Building a minibinder against a VapC ribonuclease

The starting design is a 94-residue helical minibinder set against a helical face of ribonuclease VapC from the TACK group of archaea. Every structure and binding outcome here comes from computation rather than experiment.

Target sequence: MKISLVLDASAVAKWFVEEDESEEMRRIRDLHINGMVIIYIPSLLFVELSNALRYIGGLTPTDVINAIEALKILHLKVVSDLEVLDRAIEIAFNHSITVYDAVYVALARTTGSKLITYDKELLSKFSNIAGKASQIIKELSYTL

Starting binder: SRRRSSSSSSSSRRRRREMLEELRKLLEALLKLKKEKGGELTEKEQEEVFDKFGATHGSFYLAFLVFEDWIFRLVDKYDDVDEVMDPIINFFDQ

In silico complex, binder last:
Amino acid sequence: MKISLVLDASAVAKWFVEEDESEEMRRIRDLHINGMVIIYIPSLLFVELSNALRYIGGLTPTDVINAIEALKILHLKVVSDLEVLDRAIEIAFNHSITVYDAVYVALARTTGSKLITYDKELLSKFSNIAGKASQIIKELSYTL
Amino acid sequence: SRRRSSSSSSSSRRRRREMLEELRKLLEALLKLKKEKGGELTEKEQEEVFDKFGATHGSFYLAFLVFEDWIFRLVDKYDDVDEVMDPIINFFDQ
Repeated sequence: MKISLVLDASAVAKWFVEEDESEEMRRIRDLHINGMVIIYIPSLLFVELSNALRYIGGLTPTDVINAIEALKILHLKVVSDLEVLDRAIEIAFNHSITVYDAVYVALARTTGSKLITYDKELLSKFSNIAGKASQIIKELSYTL
Repeated sequence: SRRRSSSSSSSSRRRRREMLEELRKLLEALLKLKKEKGGELTEKEQEEVFDKFGATHGSFYLAFLVFEDWIFRLVDKYDDVDEVMDPIINFFDQ
């Protein structure tokens, strides 16, 4: 059975901007393209990524629209935010995080996935399922 | 069956077709350099072609970063642009 992952906007942004852990995130993308992992994302991811890209200087609306189209072509498993919203609300209240962040945690729990994120609060509060790409890759190679 | 005009569906389909047309140009540039060198391209050579493409064909540059490593592996494996395009088209059509 394939290992499943959830990515948030902090993780996916590394595919579009060269920064710390971009190489590791490219490895995650390659595993997906090669059919070795299943990647789930909430529909919220598209909105958050679009906003993150908008704040990168020098991009046009067409640049961002084309980037989002490429992301859709990856055939990630897109889950409606509404499918996990009740659970996300409970998580947000119980752990004192935003509902936006809780959507990713709720999706990870619902699908039995690890969450790849660079949000320090999520890494701290959900360390049993959340990790940076470098950490998740190590776990994958240990279990292969 | 009646084709329904939908702004998101038809614009997405048109955008993907345009993306594949521009991608072919990038692949032709990479394969031309590979042929001129008589061997595999270095990472620096690949990045130089990619960056030059971005300067002249820029509206799809960010989109192609999503597939960058896969594109380079296909260019290493195949010498003909149609052979490189075939797996990409099949992936797009999934």

The binder's third helix lays Leu62, Val66 and Phe67 across a hydrophobic patch formed by target Phe16, Leu59, Ala67, Ala70, Ile73 and Leu74. Further along, binder Asp69 and Arg73 form salt bridges with target Arg29 and Asp30. The first helix meets target Glu69, and the fourth reaches target Ile73, Leu74 and His75.

The first design makes the changes R16M and W70Y, and it underperforms the start in silico. In the first helix, Met16 still touches target Ile73 but lacks the charge for Arg16's salt bridge with target Glu69. Binder Tyr70 meets target Ile33 as tryptophan did, so the lost bridge is the likelier cause.

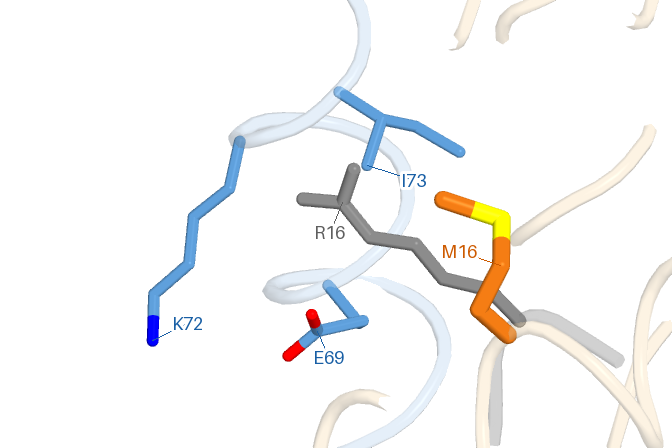
R16M beside target Glu69, Lys72 and Ile73, with the old side chain gray, the new one orange and target residues blue. Here and below, any dashes link polar atoms that lie close in one sampled model; some don't hold up in repeat predictions, and the text doesn't count them.

With L62M and F92I, predicted affinity decreases. Flexible Met62 keeps target Phe16 and Leu59 but loses Ala67, perhaps fitting the patch less snugly. In the fourth helix, Ile92 retains target Ile73 and adds a backbone hydrogen bond to His75, while the first helix loses some contacts.

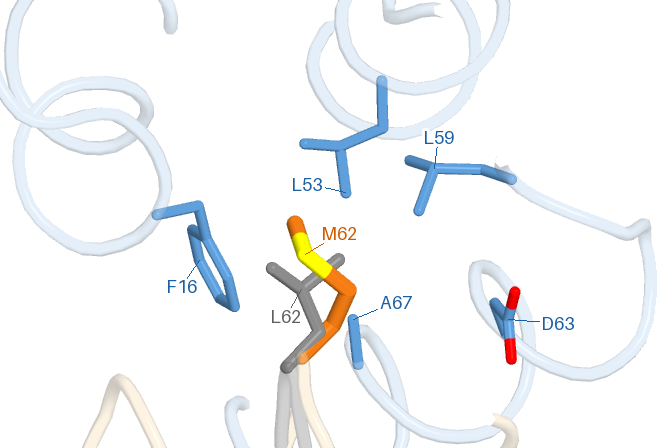
L62M among target Phe16, Leu59, Asp63 and Ala67.

Pairing M19K with R73H scores far below the start, and the model finds no reliable placement for the binder. Lysine puts a charge where Met19 lay against target Ala70 and Ile73. Histidine, shorter and mostly neutral, is a weak substitute for Arg73 opposite target Asp30. Either could be responsible.

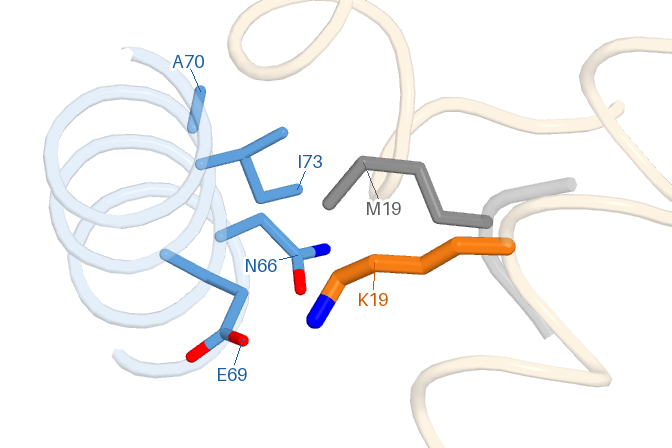
M19K with target Asn66, Glu69, Ala70 and Ile73.

L62I plus D69E is predicted to diminish binding sharply. Binder Glu69 keeps both the salt bridge to target Arg29 and the uncomfortable proximity to Asp30. Ile62, branched close to the backbone, trades target Ala67 for charged Asp63. That may suit a hydrophobic side chain poorly, though it is a small shift for so large a drop.

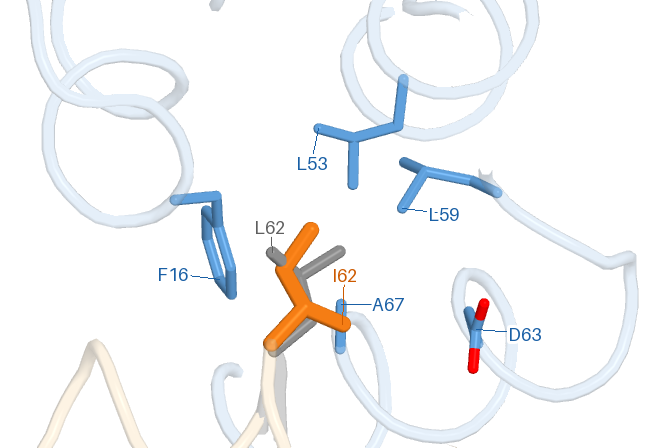
L62I with target Phe16, Leu59, Asp63 and Ala67.

Next come F60W and Q94Y, and predicted affinity is much lower. Binder Phe60 rested against target Asn66, and the terminal Gln94 against His75. Both replacements are bulkier and may crowd the interface, but the modelled complex is too uncertain to tell.

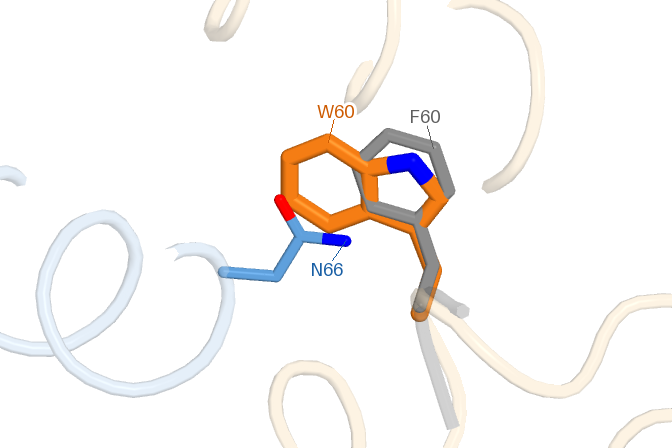
F60W next to target Asn66.

The combination of L65N and F92L also falls far below the start in silico, with no dependable binding mode. Binder Leu65 covered target Phe16, which polar asparagine is ill suited to do, and Leu92 removes the ring that met target Ile73. Both plausibly weaken hydrophobic packing.

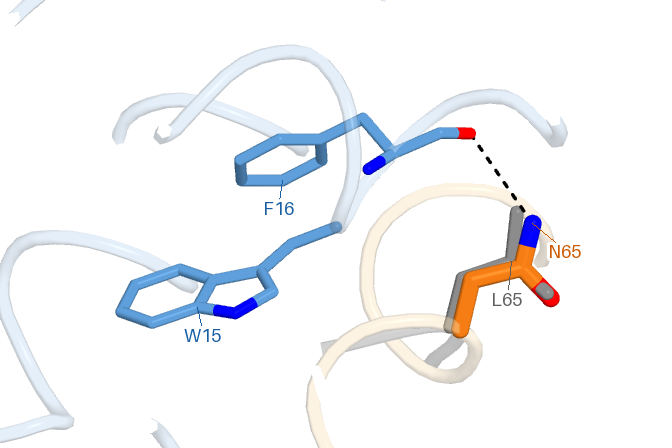
L65N near target Trp15 and Phe16.

With S8M and E43R, predicted affinity increases, and this design becomes the current lead. Binder position 8, in a loop, makes no consistent target contact before or after. Arg43, in the second helix, comes near target Arg26, where like charges should repel. The contacts do not explain the gain.

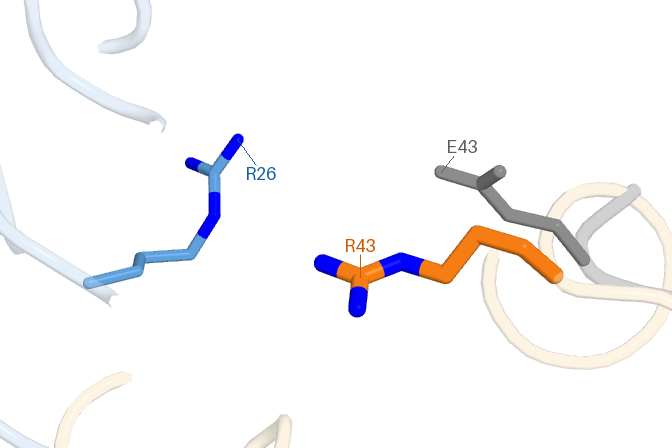
E43R and target Arg26.

Adding L62M and A63W to the current lead is predicted to diminish binding greatly, and no convincing complex emerges. Binder Ala63 sat against target Asn66, where tryptophan may simply not fit, while methionine again replaces the leucine that spanned target Phe16, Leu59 and Ala67.

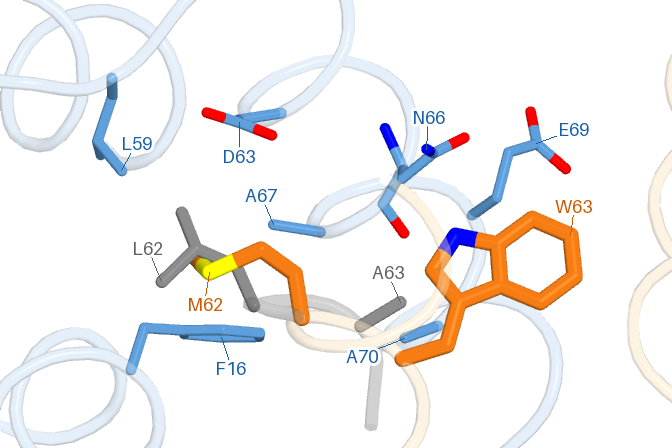
L62M and A63W with target Phe16, Leu59, Asn66 and Ala70.

A design carrying S12D and L62F scores far below the current lead and has no trustworthy docked structure. Binder Ser12 hydrogen-bonded to target Glu69, which aspartate would be expected to repel. Phe62, meanwhile, brings a rigid ring to a spot that accommodated leucine.

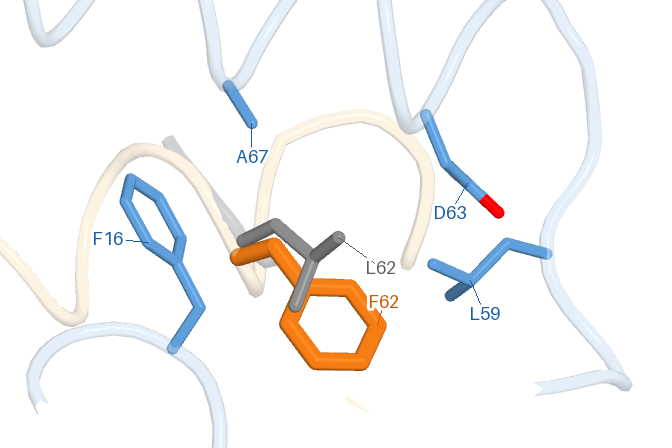
L62F among target Phe16, Leu59, Asp63 and Ala67.

For S59N with A63W, predicted affinity decreases steeply, and the binder's position is again unresolved. Loop residue Ser59 bonded to target Asn66 through its backbone, as asparagine could too. Suspicion therefore falls more on the bulk of Trp63, beside the same target residue.

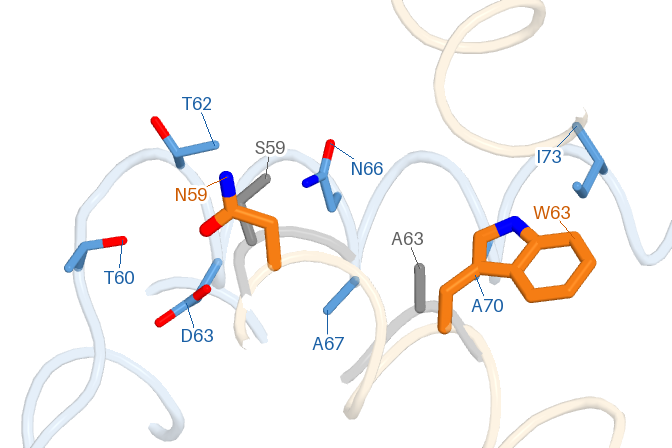
A63W and S59N near target Thr62, Asp63, Asn66 and Ala70.

W70Y together with F91Y outperforms the current lead in silico and takes its place, keeping Met8 and Arg43. Binder Tyr70 preserves the contact with target Ile33. Tyr91 retains phenylalanine's contacts with target Ile73, Leu74 and His75, and its hydroxyl adds a hydrogen bond to the Leu74 backbone. That bond is an appealing explanation, although the two changes are not separated.

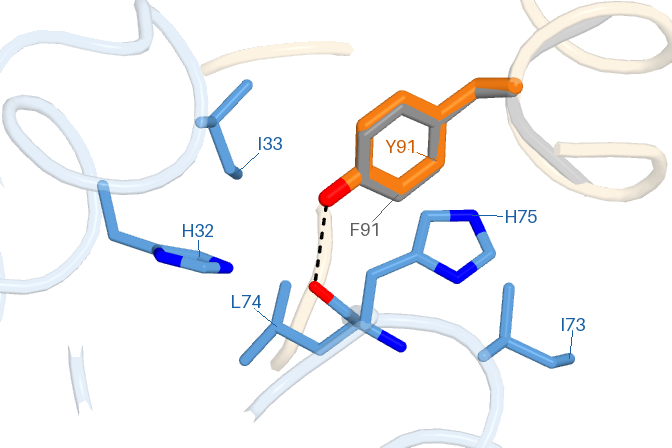
F91Y with target Ile33, Ile73, Leu74 and His75.

Predicted affinity is far lower after A63W and D93N. Binder position 93 has no lasting target contact in either form. Trp63 leaves target Asn66 for Ala70 and Ile73, while binder Met19 and Tyr91 both lose Ile73. Binder Arg15 also loses a salt bridge that it makes with target Glu69 in the current lead. The large ring seems to displace its neighbors.

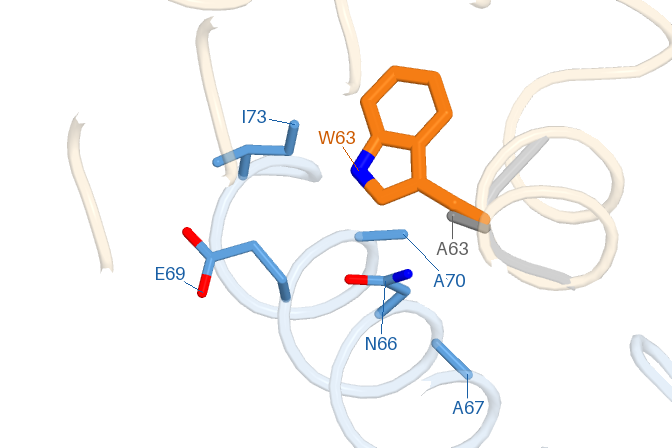
A63W with target Asn66, Glu69, Ala70 and Ile73.

The N90E and F92I design underperforms the current lead in silico. Binder position 90 stays clear of the target, and Ile92 still reaches target Ile73. However, binder Tyr91 loses Ile73 and Met19 loses target Glu69, suggesting that the Phe92 ring helps seat the residues around it.

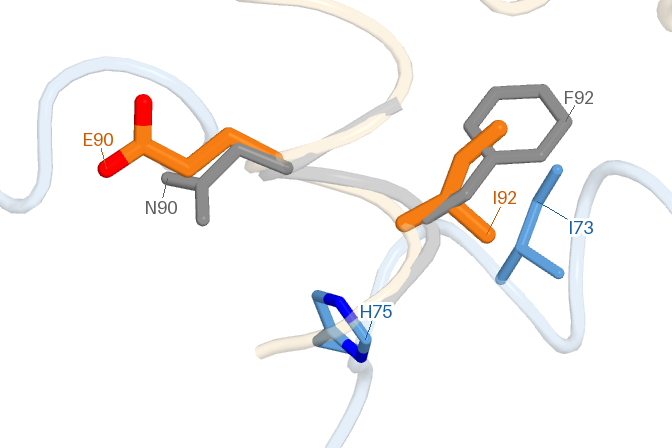
F92I and N90E with target Ile73 and His75.

Combining S59N with F92I likewise lowers predicted affinity. In the current lead, binder Ser59 touches target Thr62 and bonds to Asn66 through both backbone and side chain. Asn59 gives up the side-chain bond. Ile92 stays on target Ile73, but the same Met19 and Tyr91 contacts vanish, which points toward F92I as a contributor.

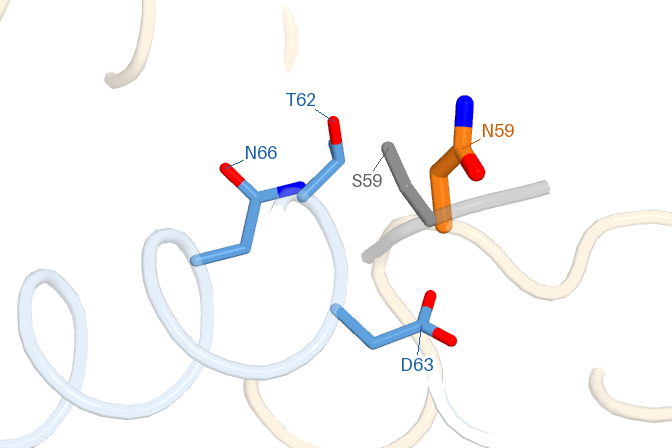
S59N beside target Thr62, Asp63 and Asn66.

Y61K with A63W scores far below the current lead. Neither tyrosine nor lysine at binder position 61 holds a target contact. Trp63 spreads over target Asn66, Ala70 and Ile73, while binder Arg15 loses Asn66 and its Glu69 salt bridge. Tryptophan again appears to gain contacts at the first helix's expense.

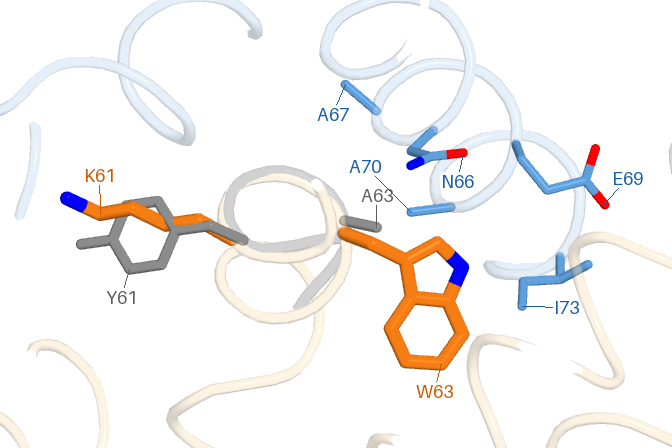
A63W and Y61K with target Asn66, Glu69, Ala70 and Ile73.

R16L with the reversion Y91F is predicted to diminish binding substantially. Leu16 only grazes target Ile73 and cannot form a salt bridge with Glu69, and binder Ser12 and Arg15 lose their bonds to that glutamate too. Phe91 gives up the hydrogen bond to target Leu74 and trades Ile73 for Ile33. Both changes remove polar anchors, so both may contribute.

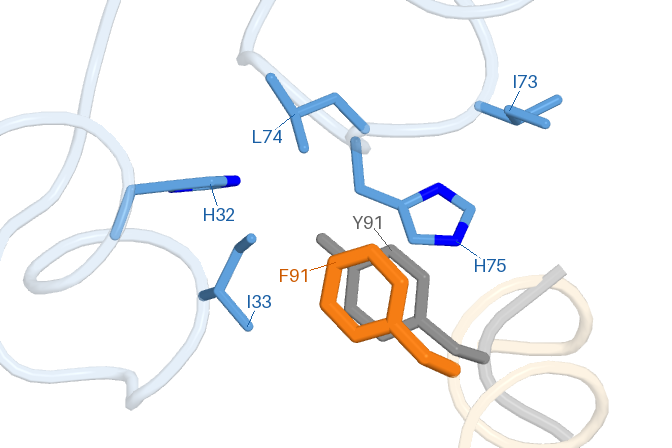
Y91F with target Ile33, Ile73, Leu74 and His75.

The best design overall carries S8M, E43R, W70Y and F91Y. Its modelled interface is confident, and its predicted affinity is far higher than the starting design's.

Final binder: SRRRSSSMSSSSRRRRREMLEELRKLLEALLKLKKEKGGELTRKEQEEVFDKFGATHGSFYLAFLVFEDYIFRLVDKYDDVDEVMDPIINYFDQ

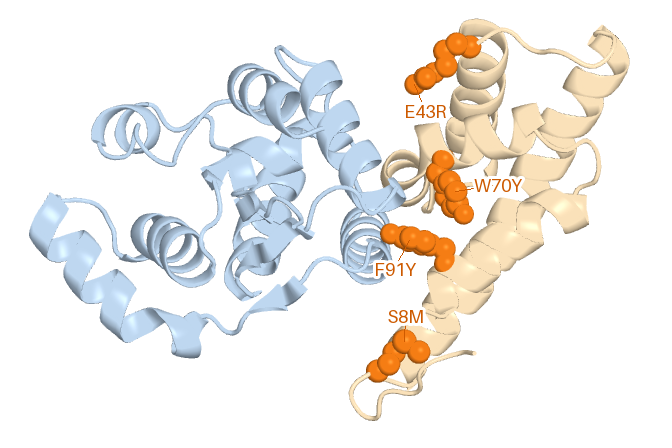
The final complex, with the target pale blue, the binder pale orange and side chains that differ from the start as orange spheres.

The predictions favor a closely fitted hydrophobic center: binder Leu62 against target Phe16, Leu59 and Ala67, with Met19, Val66, Phe67 and Phe92 covering the stretch from target Ala70 to Leu74. Beside target Asn66, they favor small residues at binder positions 59 and 63. Around that center, they favor binder Ser12, Arg15 and Arg16 facing target Glu69, Asp69 facing target Arg29, and Arg73 facing target Asp30. An aromatic ring at binder position 70 covers target Ile33, and Tyr91 bonds to the target Leu74 backbone. Met8 and Arg43 accompany a predicted gain for no evident reason.

Because changes come in pairs, individual verdicts remain inferences. Still, the predictions argue most consistently against tryptophan at binder position 63, replacing Leu62 or Phe92, and removing the positive charge at position 16.